Editing a nanobody against a Weissella soli acetyltransferase

An isoleucine in a loop, with a phenylalanine beside it, is the landmark of this site on a GNAT family acetyltransferase from Weissella soli. Nearby lie strands bearing acidic side chains and another loop leading into a helix. The structures and changes in binding described here all came from computation, with nothing measured.

Target: MELRSWQPANETIFIQLLSEESINTALQVTGNLHTLFTHYLATPSVAIRVDNTIVGGIFLDEDIDSQRLETTHVISYFLHPDWRHQGIMTVALLALLQTYHQTTITAEVDGNNAASIALLKRLAFTEVTQFTNIFGQTIRLFTKEIV

Starting nanobody: QVQLVESGGGLVQAGGSLRLSCAVSGRTDSVESVGWFRQAPGKEREFVAGIQFILQNSYVADSAKGRFTISRDNAKNSVYLQMDSLKPEDTALYYCAADRRLRYQIVSSEEEYNYWGQGTQVTVSS

Folding the sequences together gives this model.
């Protein structure tokens, strides 16, 4: 398993993954996937690759609070259904987190996604709040401070 | 230090159309989503439509679905609410609000929005 920056040549597989029903539903992506891909080409977002196959990704966006002079990172992540429950995301998130220092990482997870919640807890994320999205789903926010 | 200014309200007959604008100024790079809310006299403020900037998701509340459309113009830092097939029940003071918290979801709870405009009046006569 490898983490790779998204490359322009990856647009087709990116669109295929984000069009997969369970991924699209979990991330609730309704916008233009080409524009979304262009956005994540410009961030430290990563593709998850297993045996030369891109099987998922980790979105990472910066949340800048200029009054507090603080930058935090918000992540969301996904795997193709055929690759779930094999420890791949655990290894991927550990590898990503090791590249960050002196920051806070925040993850959004659907309150019904027990597997993702358990994974975040194993990685020492702590739940800090929750909110209800427009569809009435509870979204739980987990954070981890990286020293 | 985000300012929001609504415009485009007015008086219109039932079945008519209006386009509301929300001009966003100040530290616009810290705005992650915009929602439209409305408050009729004697009622609680309610969510009408929202647009999330990163995932480009948009949503229109059930009471306005099929009649209202929310859109964004990045070049002008503006969000629009196109209101078609207006009904007297749409009469309200309309507010735009900005959420500067980075999140991938659209929220309908007004307490999650940090910055608010002054409102623009929409009056639909029968």
């Amino acid at each position: 398993m490898e983490l790779r920056s998204w490359q322009p040549a990856n647009e087709t597989i990116f669109i295929q993954l984000l069009s997969e029903e369970s991924i699209n539903t979990a991330l609730q992506v309704t916008g233009n996937l080409h524009t979304l891909f262009t956005h994540y080409l410009a961030t430290p977002s990563v593709a998850i690759r297993v045996d030369n196959t891109i099987v998922g990704g980790i979105f990472l966006d910066e949340d800048i609070d200029s009054q507090r002079l603080e930058t935090t990172h918000v992540i969301s992540y996904f795997l193709h259904p055929d690759w779930r429950h094999q420890g791949i995301m655990t290894v991927a998130l550990l590898a990503l987190l090791q590249t960050y220092h002196q920051t806070t990482i925040t993850a959004e997870v659907d309150g019904n996604n027990a597997a993702s919640i358990a994974l975040l807890k194993r990685l020492a994320f702590t739940e800090v709040t929750q909110f209800t999205n427009i569809f009435g789903q509870t979204i739980r926010l987990f954070t981890k401070e990286i020293v | 230090q985000v300012q929001l200014v609504e415009s485009g309200g007015g008086l219109v007959q039932a079945g008519g159309s209006l386009r509301l604008s929300c001009a966003v100024s100040g530290r616009t790079d810290s705005v992650e989503s915009v929602g439209w809310f409305r408050q009729a006299p004697g009622k609680e403020r309610e969510f009408v439509a929202g647009i999330q900037f990163i995932l480009q998701n948009s949503y229109v509340a059930d009471s306005a679905k099929g009649r209202f459309t929310i859109s964004r113009d990045n070049a002008k830092n503006s969000v629009y609410l196109q209101m078609d097939s207006l009904k007297p029940e749409d009469t309200a003071l309309y507010y735009c609000a900005a959420d500067r918290r980075l999140r991938y979801q659209i929220v309908s709870s007004e307490e999650e929005y940090n910055y608010w405009g002054q409102g623009t009046q929409v009056t639909v006569s029968s």

Numbering runs sequentially along each chain, without an antibody scheme. Every edit was made in the nanobody's current lead, its best version so far.

The first mutant combined Q105S, S108I and E112Q in CDR3. Gln105 had hydrogen-bonded to target Asn133 and rested on Phe131 and Ile139, while Ser108 and Glu112 grazed target Ile134 and Phe131, respectively. Relative to the start, predicted binding improved, making this the current lead. The pose shifted: Ser105 kept the bond and met target Phe135, Gln112 lay against target Phe131, and Ile108 covered target Thr132 to Ile134, pairing backbones with Thr132. Added nonpolar contact may have helped, though no edit was isolated.

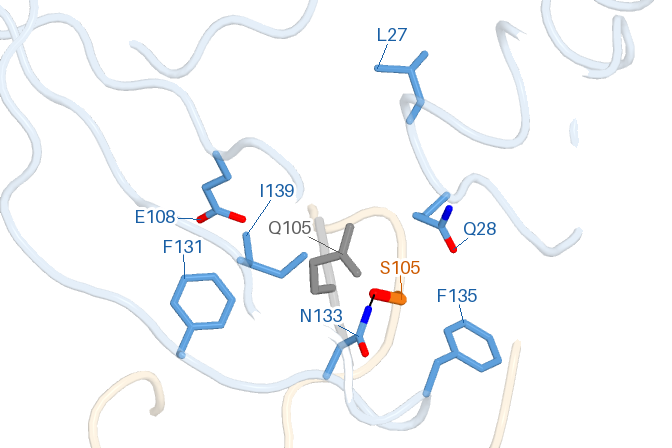
Q105S near target Phe131, Asn133 and Phe135, with the old side chain gray, the new one orange and target residues blue. Dashes in these pictures mark polar contacts in a single prediction; the description keeps to bonds found in a majority of the models.

Next came Q56H and N57T in CDR2, with Y104W. Gln56 had hydrogen-bonded to target Asn32 and Asn57 to target Thr30, while Tyr104 lay against target Leu27 and Val29 and bonded to Tyr40 and Ser76. With these edits in place, predicted binding was much weaker than for the lead. No reliable pose emerged. Tryptophan is bulkier and lacks tyrosine's hydroxyl, which is one possible cause.

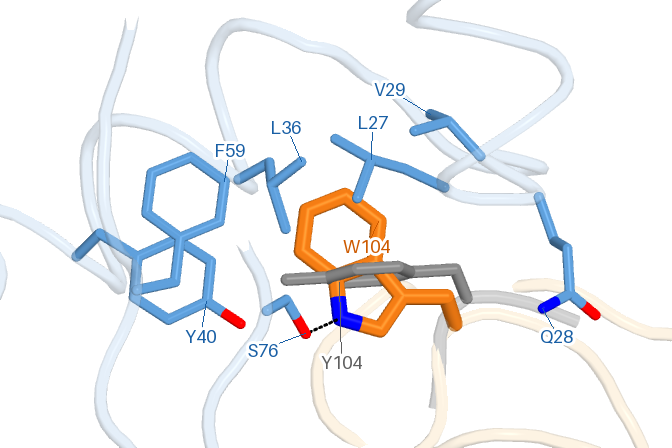
Y104W among target Leu27, Val29, Tyr40 and Ser76.

L55R was paired with Q112L. Leu55 had nestled against target Gly31 and Leu36, pairing backbones with Asn32, and Gln112 had touched target Phe131. Swapped into the lead, the pair severely impaired modelled binding. Leu112 kept its contact, but Arg55 bonded instead to target Leu27 and Ser76, suggesting that a charged side chain could not fill leucine's nonpolar seat.

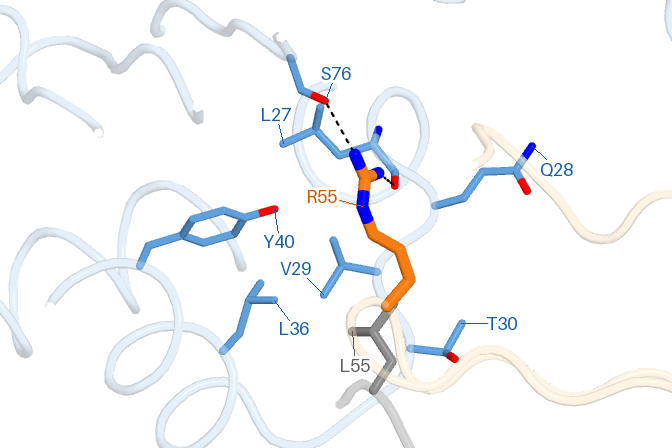
L55R near target Leu27, Leu36 and Ser76.

N57L alone replaced the amide that bonded to target Thr30. This mutant's predicted engagement faded sharply. Leu57 touched target Thr30 and Gly31 without hydrogen bonding, probably a poor use of nonpolar bulk beside a polar loop.

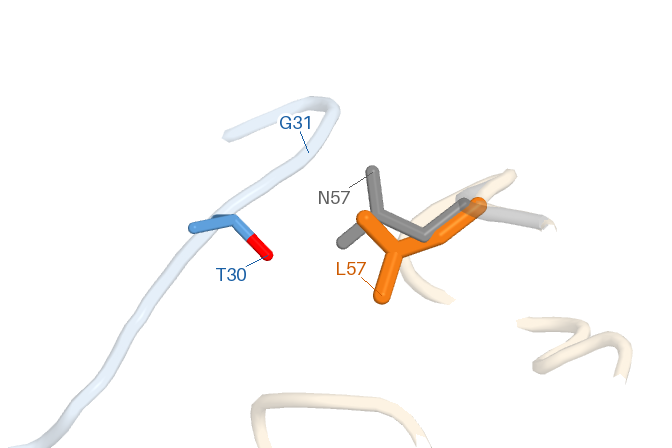
N57L beside target Thr30 and Gly31.

Y59P and V107W changed residues resting on target Ile134 and Phe131, respectively. Compared with the lead, the mutant showed a large loss of predicted affinity. Pro59 retained its contact and Trp107 also reached target Asn133 and Ile139, but binder Ile54 lost its bond to target Thr35. Proline may have distorted CDR2, or tryptophan crowded the interface.

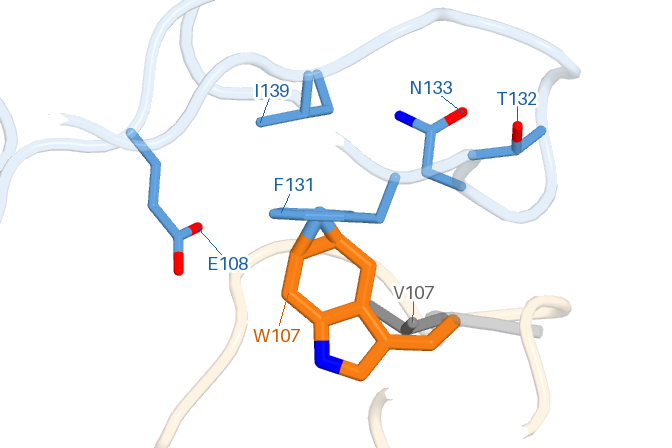
V107W near target Phe131, Asn133 and Ile139.

L55I, I108Y and S109G altered the leucine on target Leu36, the isoleucine along target Thr132 to Ile134, and a serine that touched target Phe131 and bonded to the Thr132 backbone. Predicted binding deteriorated greatly. Without a dependable pose, the cause remained unclear.

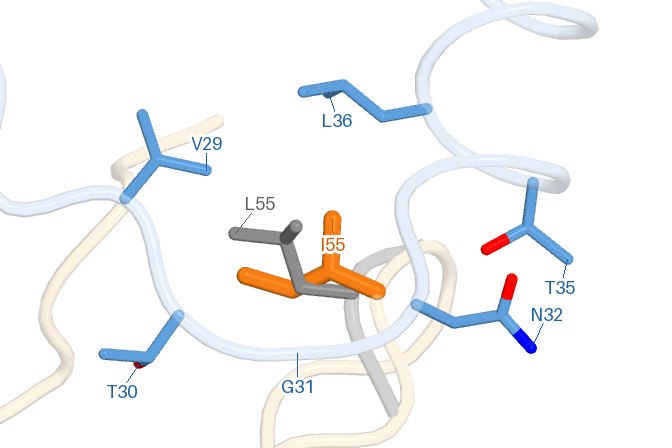
L55I laid onto the earlier design's pose, near target Gly31, Asn32 and Leu36.

N57S and V107T replaced the asparagine bonded to target Thr30 and the valine on target Phe131. With both in place, computed binding was stronger, and this became the current lead. Ser57 only brushed the target loop, whereas Thr107 kept Phe131 and added a hydrogen bond to the target Thr132 backbone. Threonine offers valine's shape with a hydroxyl, a plausible benefit, although serine may have contributed.

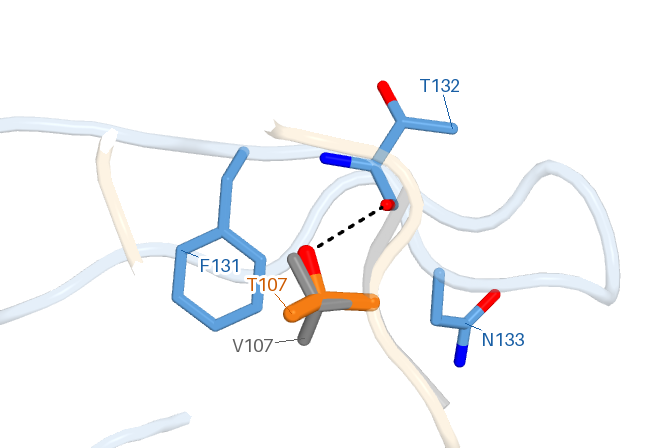
V107T beside target Phe131, Thr132 and Asn133.

I54G removed a CDR2 side chain lying on target Leu36 and His39, at a position whose backbone bonded to Thr35. The change badly impaired predicted binding. No trustworthy pose was found, presumably because glycine gave up the helix contact and loosened the loop.

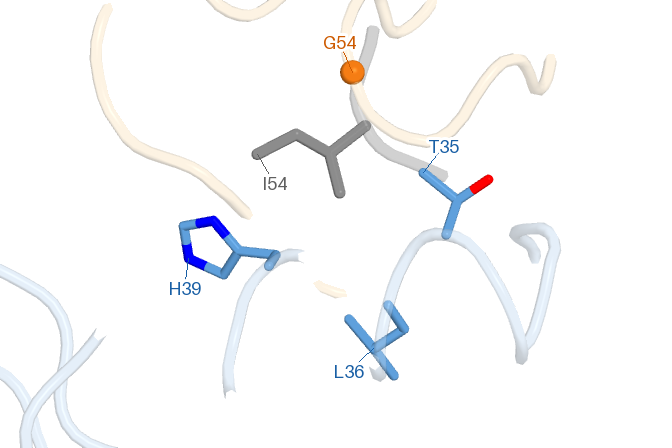
I54G facing target Thr35, Leu36 and His39.

I54V shortened that same side chain, while R101E replaced a CDR3 arginine that touched target Asp63 and Val74 and formed a salt bridge with Glu108. Modelled engagement fell steeply. Val54 preserved the helix contacts, but Glu101 sat close to target Asp63 and Glu108, making charge repulsion the likelier explanation.

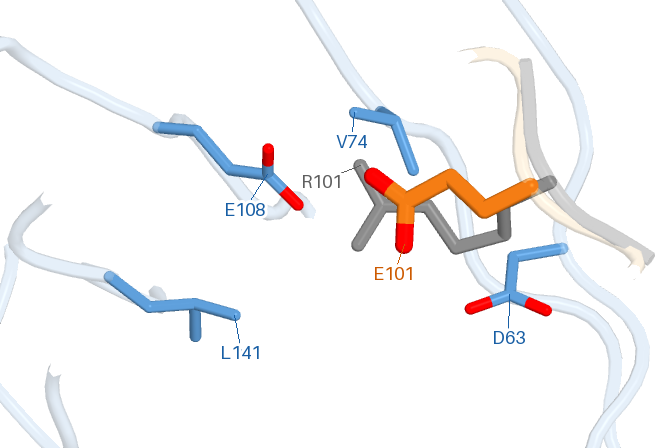
R101E near target Asp63, Val74 and Glu108.

E32K reversed a charge in CDR1, where Glu32 had no stable contact with the target. The mutant showed a gain in predicted affinity and became the current lead. Lys32 made no lasting contact either, but binder Phe47 met target Ile134, Tyr59 bonded to target Thr30, and Arg101 bonded to target Thr106. The effect appeared indirect, perhaps a better charge match to the acidic strands.

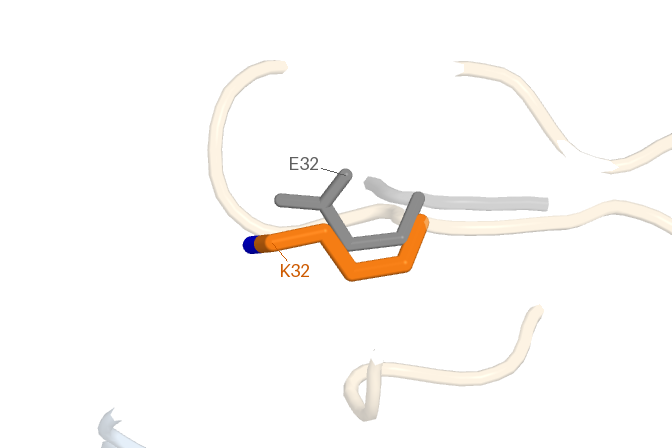
E32K, with no target residue close enough to be drawn.

L55Y put an aromatic ring in place of the leucine against target Gly31 and Leu36. Predicted binding deteriorated markedly. The pose moved, Tyr55 reached target His39 and Asp61, and binder Ile54 lost its hold on the helix. The ring was probably too large for the original seat.

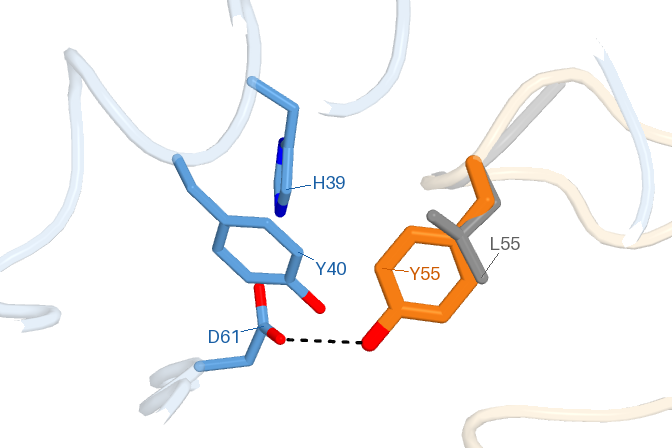
L55Y near target His39, Tyr40 and Asp61, with the old binder laid onto the new pose.

S57D changed the serine that skimmed target Thr30 and Gly31. With aspartate in place, computed binding was weaker. Asp57 bonded to target Thr30, but binder Leu55 slipped off target Gly31 and Tyr104 lost its packing on target Tyr40. The new bond apparently did not repay the disturbance or the added negative charge.

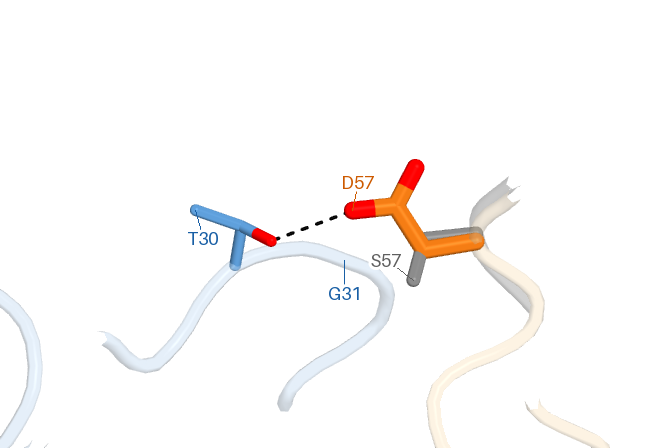
S57D beside target Thr30 and Gly31.

R101Y and S109A replaced the arginine, now bridging target Asp63 and Glu108, and the serine bonded to target Thr132. Together they strongly impaired predicted binding. Tyr101 hydrogen-bonded to target Asp63 but could form no salt bridge, and Ala109 kept only its contact with target Phe131. Either polar loss could have mattered.

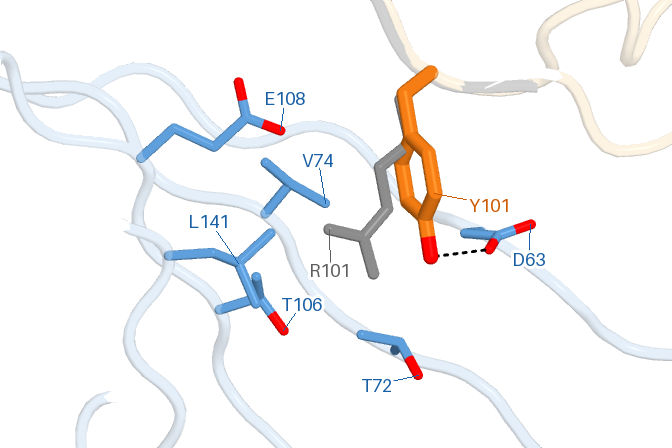
R101Y near target Asp63, Val74, Thr106 and Glu108.

R100S removed a neighbouring salt bridge to target Asp63. The mutant's modelled engagement faded. Ser100 still hydrogen-bonded to that aspartate, suggesting that a neutral partner was a poorer match than a positive one.

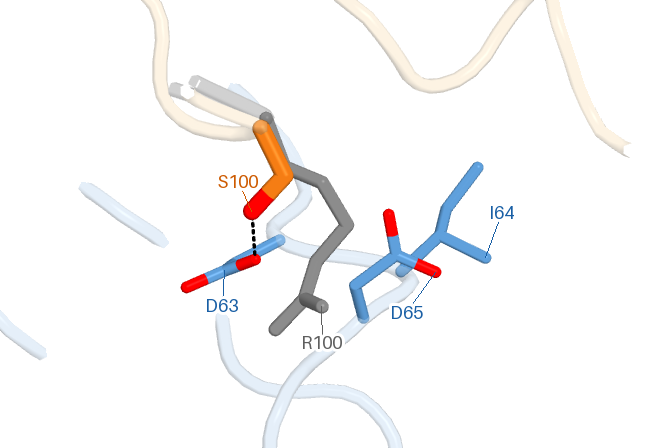
R100S near target Asp63 and Asp65.

I54L moved the branch point of the side chain on target Leu36 and His39. Compared with the lead, the mutant lost predicted affinity. Leu54 kept the helix contacts, but binder Gln56 no longer packed against target Asn32, nor Leu102 against target Tyr40. Isoleucine's shape may have positioned its surroundings better.

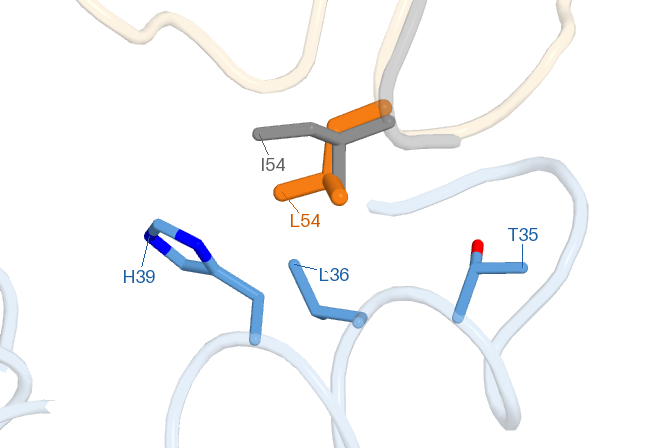
I54L against target Thr35, Leu36 and His39.

S57R, I106L and S109G altered the serine near target Thr30, an isoleucine resting on and pairing backbones with target Ile134, and the serine bonded to target Thr132. Predicted binding deteriorated sharply. Leu106 kept its contacts, but Arg57 reached the target Gln28 backbone, Gly109 lost touch, and binder Ile54 left the helix as the pose shifted. Bulk at 57 or the missing hydroxyl at 109 may have been responsible.

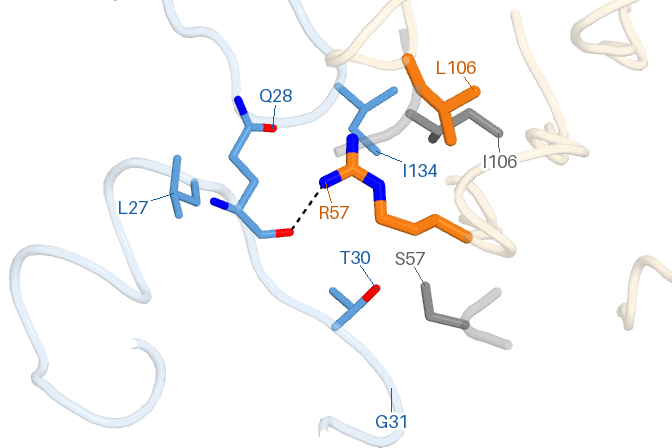
I106L and S57R near target Gln28, Thr30 and Ile134.

Y59P, Y104D and S105D replaced the tyrosine spanning target Thr30, Ile134 and Phe135, the tyrosine bonded to target Tyr40 and Ser76, and the serine bonded to target Asn133. With these in place, computed binding was far weaker. No credible pose remained, plausibly because aromatic contact was lost and negative charge added near an acidic surface.

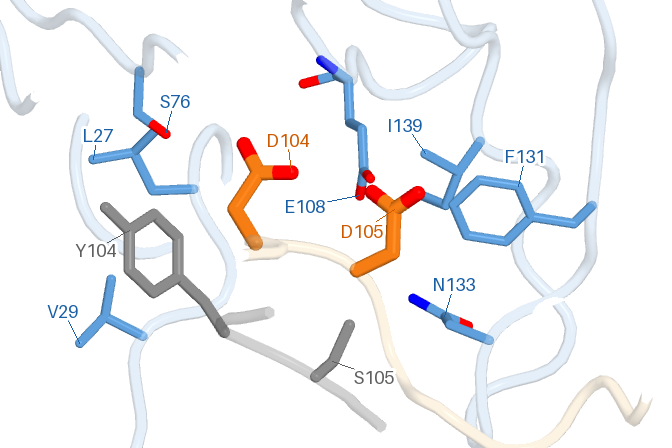
Y104D and S105D laid onto the earlier design's pose, near target Leu27, Ser76, Glu108 and Asn133.

L55P, Y104I and S105R changed the leucine paired with the target Asn32 backbone, the tyrosine on target Leu27 and Val29, and the serine beside target Asn133 and Phe135. The combination severely impaired predicted binding, and the model settled on no convincing pose. Proline cannot donate a backbone hydrogen bond and isoleucine lacks a hydroxyl, but the effects could not be separated.

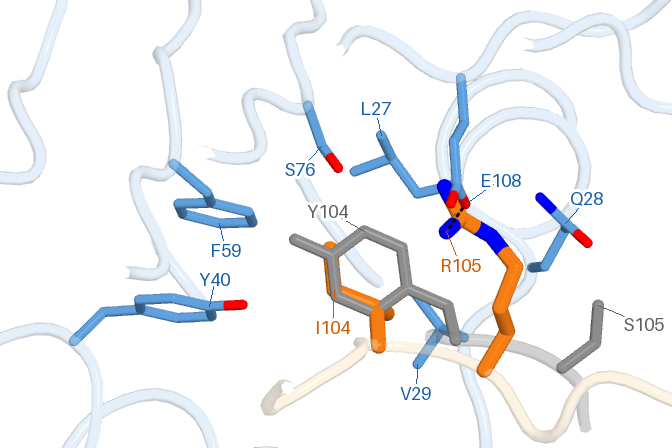
Y104I and S105R near target Leu27, Tyr40, Ser76 and Glu108.

The best design overall carried E32K, N57S, Q105S, V107T, S108I and E112Q. Its interface was modelled with confidence, and its predicted binding was far better than that of the start.

Final nanobody: QVQLVESGGGLVQAGGSLRLSCAVSGRTDSVKSVGWFRQAPGKEREFVAGIQFILQSSYVADSAKGRFTISRDNAKNSVYLQMDSLKPEDTALYYCAADRRLRYSITISEEQYNYWGQGTQVTVSS

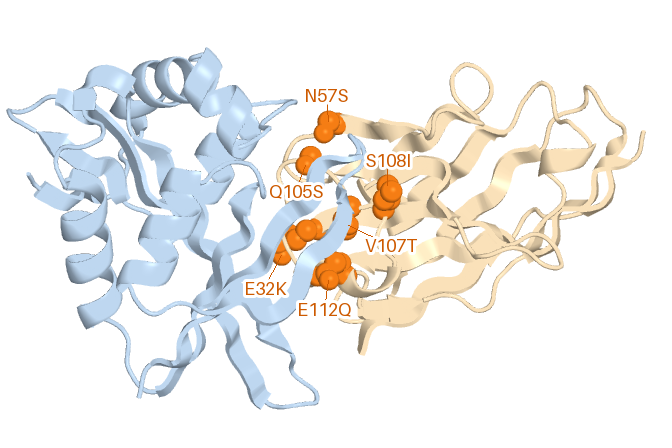
The final complex, with the target pale blue, the binder pale orange and side chains that differ from the start as orange spheres.

For this target, the predictions favored branched nonpolar side chains at binder positions 54 and 55, specifically isoleucine and leucine against target Leu36, and a small neutral serine at 57. They favored arginines at 100 and 101 facing target Asp63 and Glu108, with lysine over glutamate at 32. Binder 105 to 109 followed target Phe131 to Phe135, with hydroxyls at 105, 107 and 109 and isoleucines at 106 and 108. Tyr104 sat among target Leu27, Val29, Tyr40 and Ser76, and Tyr59 on target Ile134 and Phe135. Both tyrosines seemed worth keeping, though neither they nor positions 105 to 109 were edited singly.

The predictions argued against glycine at 54, an aromatic ring at 55, leucine or aspartate at 57, and giving up positive charge near the acidic strands. Prolines in CDR2 appeared only in combinations that fared poorly. A new contact was no guarantee of a predicted gain, particularly when Ile54 lost its place on the target helix.